A proline at the start of a helix, with acidic residues just before it and a leucine and a methionine nearby, marks this site on an HD domain protein from unclassified Caudoviricetes. The binder is an antibody Fv, numbered sequentially along each chain. All structures and outcomes here are computed rather than measured.

Target: MDQVLKAQMVAQFYHGDQKHGGYPYEYHLEMVVKKVEDLYPESPKLKLLQQVAWLHDVVEDTDIDPQFLLEEFGAEVTNAVMVVSKIEGEDLYDYYDRVATNKLAFKVKVADTLSNLEQSCKESMTKRIFKYTNQIQELYGRK

Starting design: VH: EVQLVESGGGLVQPGGSLRLSCAASGLTISSKSMRWVRQAPGKGLEWVSLINSRGLIYYADSVKGRFIISRHNSKNILYLQMNSLRAEDTAVYFCARHAYLDSRYVWGQGTAVTVSA VL: DIQLTQSPSFLSASVGDRVTITCRASQGFSYLYAWYQQKPGRAPKLLIYAASKLQSGVPSRFSGSGSGTVFTLTISSLQPEDFATYYCQQAFSYDLTFGQGTKLEIK

The predicted pose of the binder on its target:
Amino acid sequence: MDQVLKAQMVAQFYHGDQKHGGYPYEYHLEMVVKKVEDLYPESPKLKLLQQVAWLHDVVEDTDIDPQFLLEEFGAEVTNAVMVVSKIEGEDLYDYYDRVATNKLAFKVKVADTLSNLEQSCKESMTKRIFKYTNQIQELYGRK
Amino acid sequence: EVQLVESGGGLVQPGGSLRLSCAASGLTISSKSMRWVRQAPGKGLEWVSLINSRGLIYYADSVKGRFIISRHNSKNILYLQMNSLRAEDTAVYFCARHAYLDSRYVWGQGTAVTVSA
Amino acid sequence: DIQLTQSPSFLSASVGDRVTITCRASQGFSYLYAWYQQKPGRAPKLLIYAASKLQSGVPSRFSGSGSGTVFTLTISSLQPEDFATYYCQQAFSYDLTFGQGTKLEIK
């Protein structure tokens, strides 16, 4: 099976009826995947980035087993998903430091942040715009 | 409040069968990875079986082929059917829901199973 | 298959002591390690998750650290109620491998 399609199907299954701004969560994931394609079209790891983008919230938001991810997607994708997953109560600076240690996780988190910033701008959500602008600064400050 | 309550333990002879139940409240077991973990007297903790939210099932090698994990979604009950019981299956059996990235770890209080002649 | 080895297996210490328990994994996966406290006849109680995060309601004298293959649990000032058996656990694989346990007795 195509691994990017598998990642999409796994994410859709585990997120289920979860919503993002009144839409099925898969729409948010799709926008992040498209942003990955726009930002990194020449990356030799684009297929891995697309898999991580589809899966980037599945451990954080669902009860998926990380062993299942390892068996189905391999260590490189799984490690990136684990790195990008926020731990409950984690200090935000510690989180950004951790994300910066993994190239796939970093690139997907940038794409996620930019997707949310774009949506926040379209909706004129000032607090969210400040949040995501700061987040992009913090991520790139660690490069 | 999330609670897990095990029942169905007891005394059984070798070769016998027993079905354990775990009644859940405050969580929907069909949407969670649910586990059975056991502890023999004076020994450490040993994982037994898992059924995940997708319905995939895994067993420890020591019980594979003898134990069957299942669930009844509308009753919100997790089961462990234990067949061909052996003395080494003697333990307190816990059902558990484990969280990977947060504090939502939940354990029941356990139900005792004794396998002896 | 991940094996966890705790050291020491048995520890005797005085109230007020700093105690460190080490867990070594046969192979390392990220930070998905936990520490449990268990008193006789009771279910295990989660102390630390994700290697270093303190579970709600657990006293701040408990802390966890480490990454890769070596993880530690530290009790900074031992109290009488800390007499228990402590288990490390990897939460990455289905088998939820547990260490063999460390029995802590108070002198």

Which way does heavy Lys32Asp + heavy Asp102Tyr + light Tyr31Glu shift affinity? Lys32 grazes target Asp63, Asp102 lies against target Glu88, and Tyr31 hydrogen-bonds to the target's Met82 backbone while touching Ile87 and Arg98. Downward, by prediction, so the start remains the running best. No reliable pose emerges; trading an aromatic ring for a carboxylate near an acidic surface may contribute.

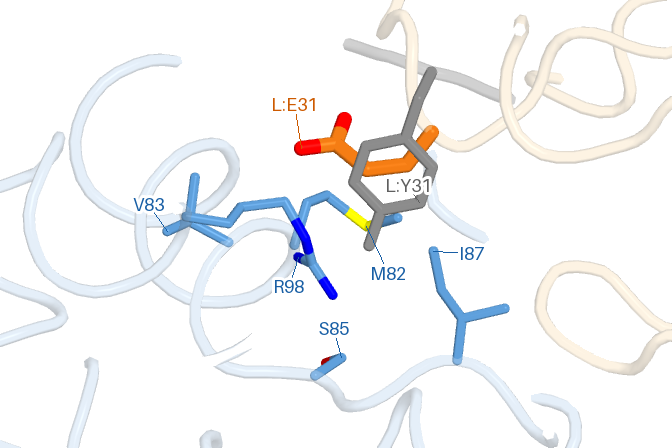
Light Tyr31Glu, with the old side chain gray, the new one orange, and target residues including Met82, Ile87 and Arg98 blue. Here and below, any dashes link polar atoms that lie close in one sampled model; the description keeps to bonds found in a majority of the models.

Is heavy Lys32Ser + heavy Arg104Lys + light Ala91Leu a help, a hindrance or neither? Only Lys32 reaches the target, brushing Asp63. A predicted help, and the new running best. Lys104 forms a salt bridge with target Glu88, and light Tyr94 gains a backbone hydrogen bond to target Gln67. Ser32 and Leu91 make no lasting contact. The charge pairing is a plausible cause, though no replacement is tested alone.

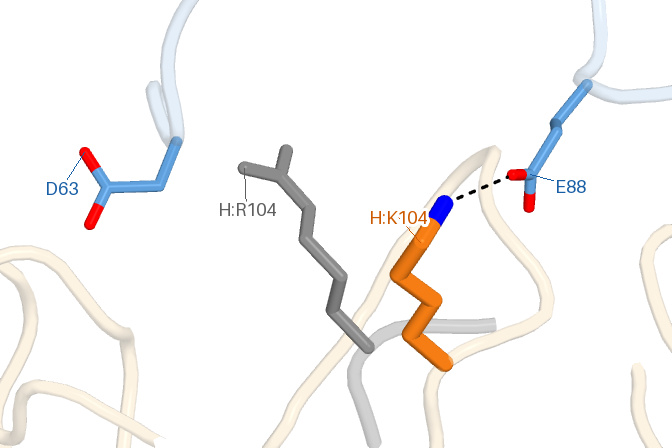
Heavy Arg104Lys with target Asp63 and Glu88.

Heavy Tyr100 hydrogen-bonds to target Asp65 and rests on Pro66. Is it true that Tyr100Arg would impair recognition? Not true; predicted recognition improves, and the replacement is kept. Arginine still touches Pro66, forms a salt bridge with Asp65 and bonds to the target's Ile64 backbone. Its positive charge and multiple hydrogen-bond donors probably suit this acidic loop.

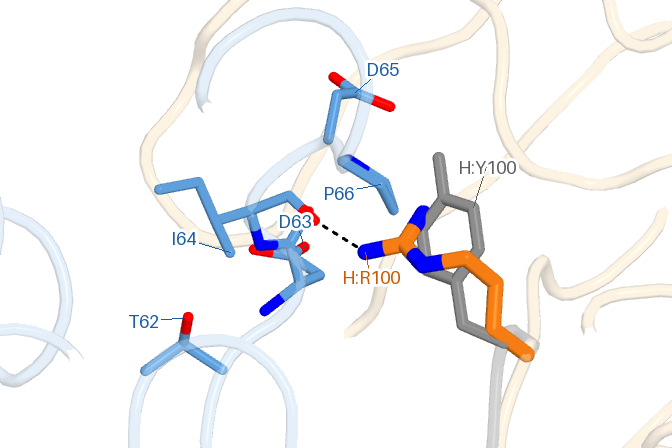
Heavy Tyr100Arg with target Thr62 through Pro66.

Would heavy Arg54Lys + heavy Arg100Lys + heavy Asp102Glu compromise the hold? On the target, Arg54 leans on Phe13 and Tyr14, Arg100 grips Ile64 through Pro66, and Asp102 adjoins Glu88. Unlikely; the modelled hold stays about the same, and the running best stands. Lys54 adds a bond to the Phe13 backbone, Lys100 lacks the Asp65 salt bridge, and Glu102 scarcely meets Glu88. Gains and losses may cancel.

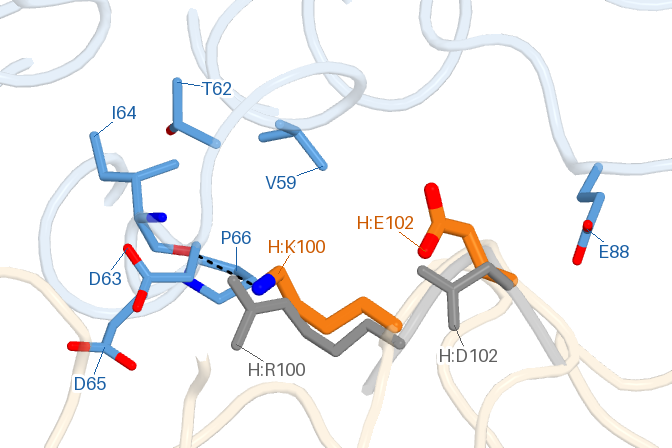
Heavy Arg100Lys + heavy Asp102Glu with target residues including Ile64, Asp65, Pro66 and Glu88.

Does heavy Arg54Lys + heavy Ala99Gly + light Ser30Asn bind more strongly? Arg54 lies on target Phe13 and Tyr14, Ala99 has no regular partner, and Ser30 skims target Met82. Yes, it is predicted to, and it becomes the running best. Lys54 bonds to the Phe13 backbone and Asn30 settles against Met82. Heavy Asn52 now bonds to target Asp65, while heavy Arg100 exchanges its salt bridge for a bond to the target's Thr62 backbone and contact with Asp63. The benefit may lie in this wider rearrangement.

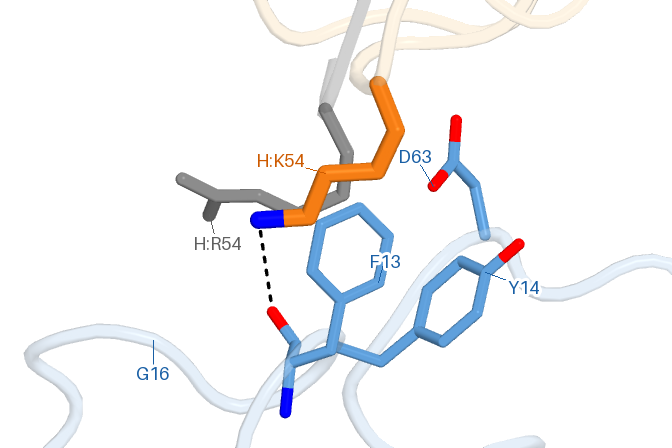
Heavy Arg54Lys with target Phe13, Tyr14, Gly16 and Asp63.

Tighter or looser after heavy Ser31Lys + heavy Ser103Pro + light Leu96Gly? Only Ser103 engages the target, bonding to Glu88 through both backbone and side chain. Neither, really, in the prediction, and nothing is carried forward. Proline cannot donate those bonds and simply rests against Glu88, while Lys31 and Gly96 stay unengaged. A new bond from heavy Ser33 to target Asp63 may compensate.

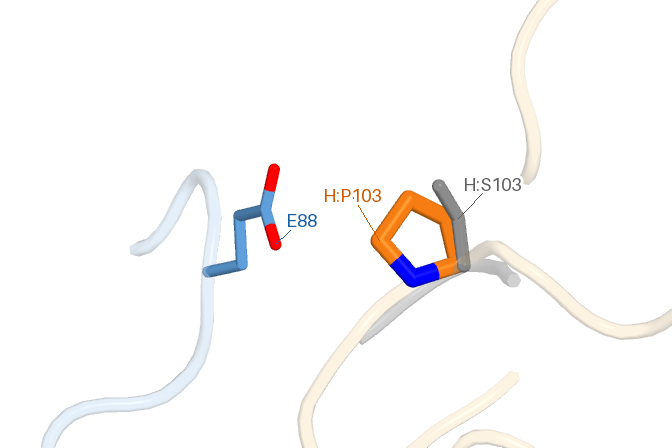
Heavy Ser103Pro with target Glu88.

Heavy His98, in CDR-H3, has no persistent target contact. In which direction does His98Asp move affinity? Predicted affinity drops, and histidine stays. Aspartate finds no partner either, but heavy Asn52 loses its bond to target Asp65 and heavy Arg100 leaves target Pro66. The added negative charge may disturb the loop or repel the acidic site.

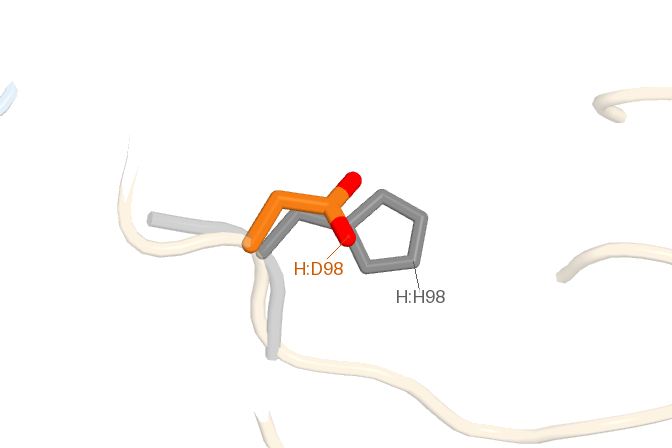
Heavy His98Asp, with no target residue near enough to draw.

What is your verdict on heavy Ser32Lys + heavy Arg100Tyr + light Asn30Ser? Ser32 grazes target Asp63, Arg100 bonds to the target backbone at Thr62 and Ile64, and Asn30 touches target Met82. A hindrance to predicted binding, so it is set aside. Tyr100 bonds to target Asp65 but gives up the backbone bonds, while Lys32 and Ser30 keep similar contacts. This fits the earlier preference for arginine over tyrosine.

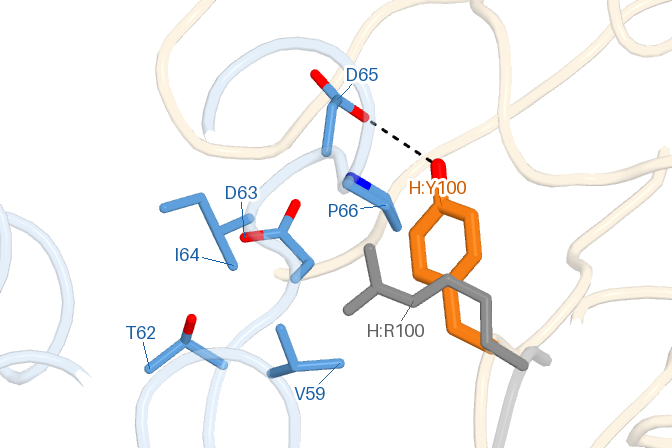
Heavy Arg100Tyr with target Val59 and Thr62 through Pro66.

Heavy Asn52 bonds to target Asp65, heavy Ser53 bonds to target Asp63, and light Tyr94 bonds to target Gln67, Phe68 and Glu71. Is it true that heavy Asn52Arg + heavy Ser53His + light Tyr94Glu would impair recognition? True; predicted recognition suffers greatly, and the variant is dropped. It has no dependable pose. Larger residues may crowd the acidic loop, and glutamate would face the like charge of Glu71.

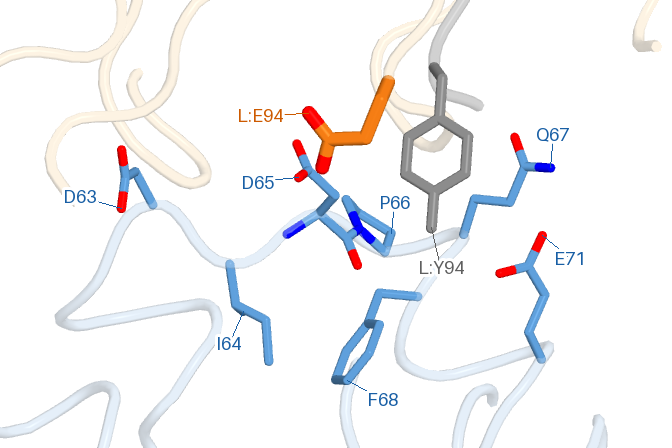
Light Tyr94Glu laid onto the earlier design's pose, with target residues including Asp65, Gln67, Phe68 and Glu71.

Would heavy Asn52Tyr + heavy Leu101His + light Tyr94Met weaken the hold? Asn52 and Tyr94 have the partners just described; Leu101 nestles among target Val59, Glu60, Ser85 and Ile87, pairing backbones with Glu88. Yes, the predicted hold is far weaker, and the running best stands. No pose can be trusted, but polar histidine may fit leucine's niche poorly, and methionine lacks tyrosine's hydroxyl.

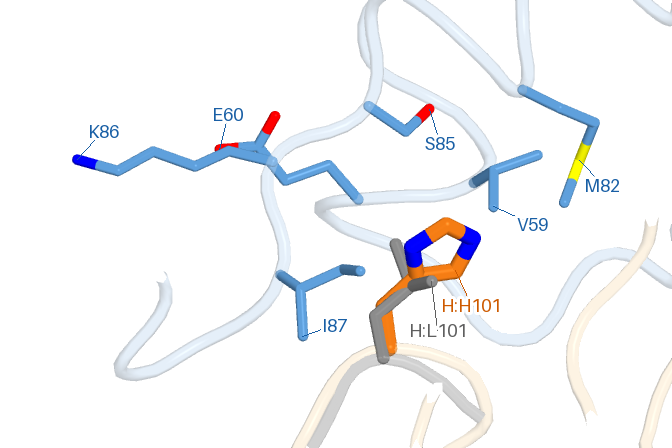
Heavy Leu101His with target residues including Val59, Glu60, Ser85 and Ile87.

Heavy Ser32 only brushes target Asp63. Is Ser32Tyr predicted to bind more strongly? No, far more weakly, so serine stays. Tyrosine also just brushes Asp63, but its neighbours change partners. Heavy Arg100 loses its bonds to target Thr62 and Ile64, and heavy Asn52 releases target Asp65, which pairs with heavy Arg35 instead. The bulky ring probably distorts the network more than that new salt bridge can repay.

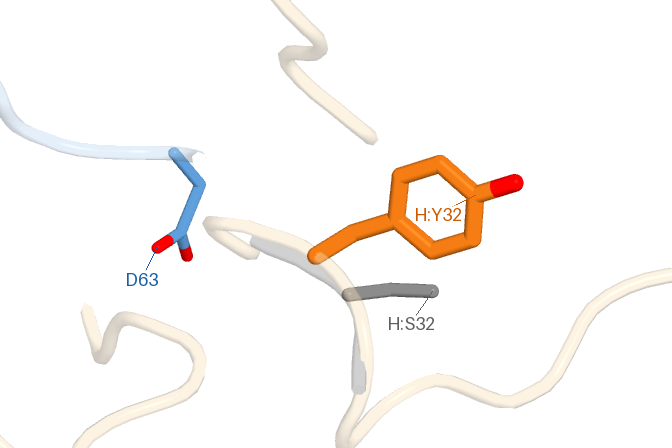
Heavy Ser32Tyr with target Asp63.

Is binding tighter or looser after heavy Leu101Phe + light Asn30Ser + light Tyr49Asn? Leu101 sits by target Val59 and Ile87, Asn30 meets target Met82, and framework Tyr49 bonds to the target's Glu88 backbone. Much looser, as computed, and none is kept. Phe101 retains the backbone pairing and reaches target Met82 and Lys86, but leaves Glu60; Ser30 and Asn49 both disengage. The lost light-chain contacts, an oversized ring, or both could be responsible.

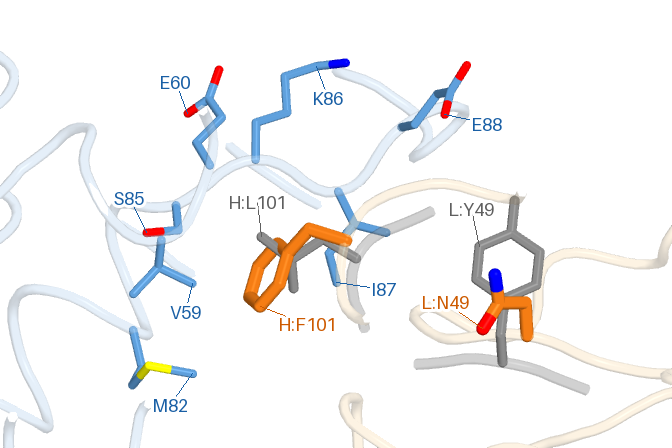
Heavy Leu101Phe + light Tyr49Asn with target residues including Val59, Met82, Ile87 and Glu88.

Heavy Tyr105 makes no sustained contact with the target. Does Tyr105Gly send affinity up, down or nowhere? Down, in the prediction, so tyrosine remains. Glycine makes no contact either, yet heavy Arg100 lets go of target Thr62 and Asp63. The ring may brace CDR-H3 in a way that flexible glycine cannot.

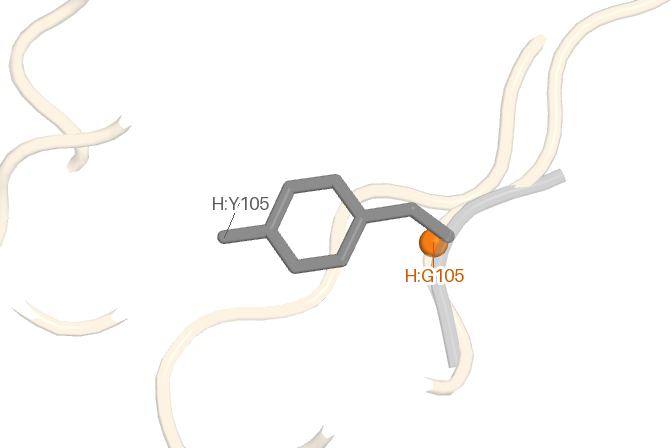
Heavy Tyr105Gly, with no target residue within drawing range.

Does heavy Ser32Tyr + heavy Asn52Asp + light Tyr31Asn help or hinder? Ser32 skims target Asp63, Asn52 bonds to target Asp65, and Tyr31 bonds to the target backbone at Met82 and Ser85. It hinders predicted binding severely and is discarded. No convincing pose forms. Tyr32 is already costly alone, Asp52 would confront another aspartate, and Asn31 probably lacks tyrosine's reach.

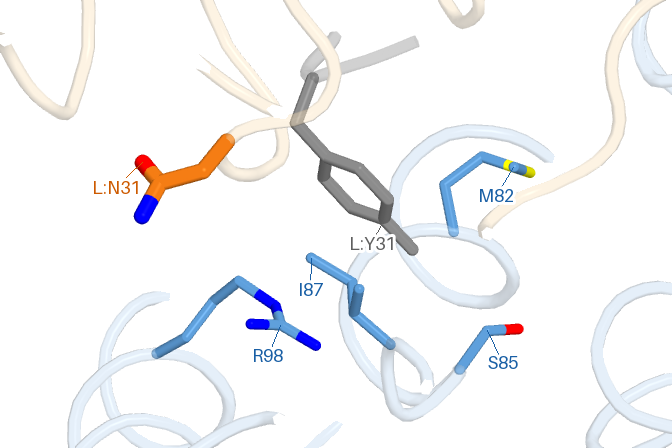
Light Tyr31Asn with target Met82, Ser85, Ile87 and Arg98.

Heavy Leu56Tyr + light Tyr31Met + light Ser93Arg would impair recognition: true or false? Leu56 and Ser93 lightly touch target Tyr14 and Gln67, respectively, while Tyr31 lies on target Met82 and Ile87. True; modelled recognition falls steeply, and the running best is unchanged. Without a credible pose the cause is uncertain, though methionine cannot reproduce the hydrogen bonds of a tyrosine side chain.

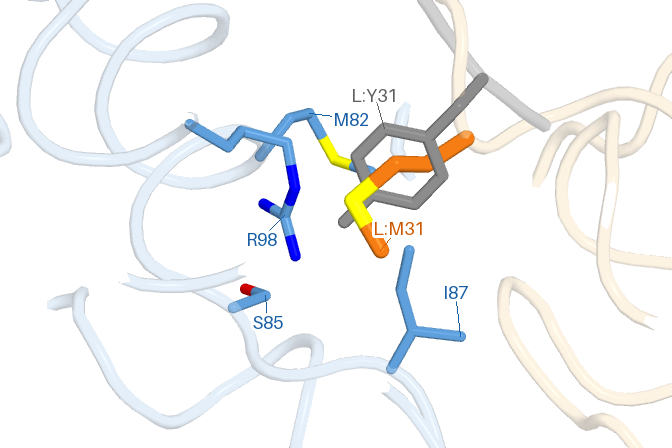
Light Tyr31Met laid onto the earlier design's pose, with target Met82, Ser85, Ile87 and Arg98.

Light Phe92 covers target Pro66, Gln67, Leu70 and Thr78, pairing backbones with Gln67. Would Phe92Gln compromise the hold? Yes, the predicted loss is large, and phenylalanine stays. This replacement alone leaves no reliable pose, suggesting that the largely nonpolar patch needs a broad hydrophobic partner, which flexible, polar glutamine cannot be.

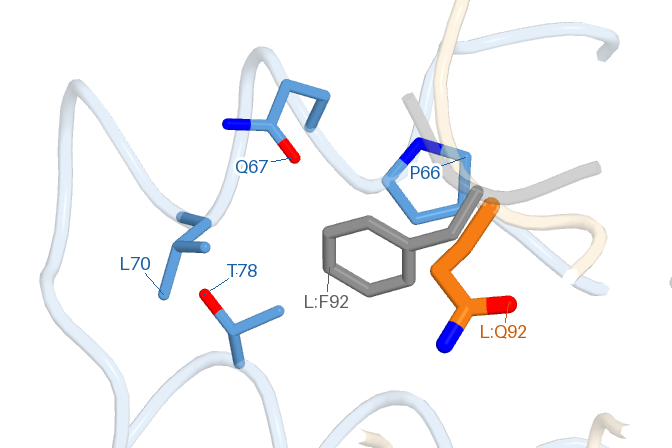
Light Phe92Gln with target Pro66, Gln67, Leu70 and Thr78.

Light Tyr33 has no stable partner on the target. Does Tyr33Leu bind more strongly? No, predicted binding is comparable, and the replacement is not adopted. Leucine also stays out of contact. Light Tyr31 loses its bond to the target's Ser85 backbone, apparently at little cost.

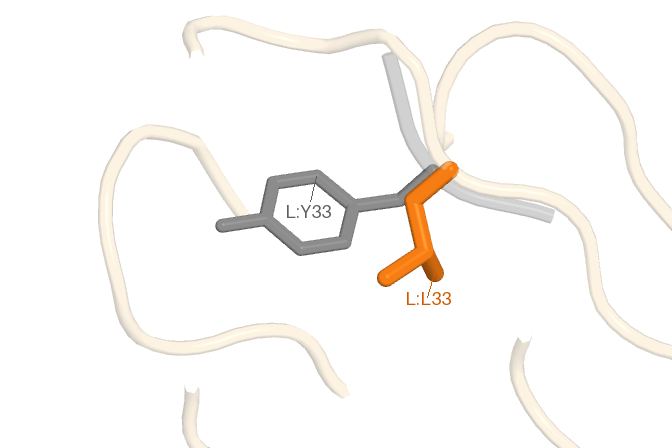
Light Tyr33Leu, with no target residue close enough to show.

The overall best comes from the fifth round and is predicted to bind far better than the start. It carries heavy Lys32Ser + Arg54Lys + Ala99Gly + Tyr100Arg + Arg104Lys and light Ser30Asn + Ala91Leu. Its interface is modelled with confidence, although the salt bridge from heavy Lys104 no longer features in it.

Final design: VH: EVQLVESGGGLVQPGGSLRLSCAASGLTISSSSMRWVRQAPGKGLEWVSLINSKGLIYYADSVKGRFIISRHNSKNILYLQMNSLRAEDTAVYFCARHGRLDSKYVWGQGTAVTVSA VL: DIQLTQSPSFLSASVGDRVTITCRASQGFNYLYAWYQQKPGRAPKLLIYAASKLQSGVPSRFSGSGSGTVFTLTISSLQPEDFATYYCQQLFSYDLTFGQGTKLEIK

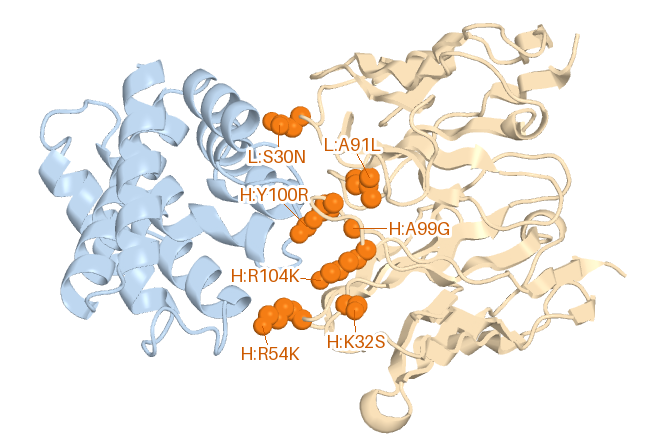
The final complex, with the target pale blue, the binder pale orange and side chains that differ from the start as orange spheres.

What, then, does this target want? Along its acidic loop from Thr62 to Asp65, the predictions favor hydrogen-bond donors: arginine at heavy 100, supported by compact, polar heavy Asn52 and Ser53, with a small residue at heavy 32. Over the target's Pro66 and Leu70 they favor the hydrophobic ring of light Phe92.

Less certainly, because these positions change only alongside others, they favor tyrosines at light 31 and 94 that both pack and hydrogen-bond, leucine at heavy 101 beside target Val59 and Ile87, and light Tyr49 reaching the target's Glu88 backbone. They disfavor a bulky ring at heavy 32, a polar substitute at light 92, and new negative charges near this acidic surface. They also favor keeping heavy His98 and Tyr105, which appear to support the binding loop without holding the target themselves.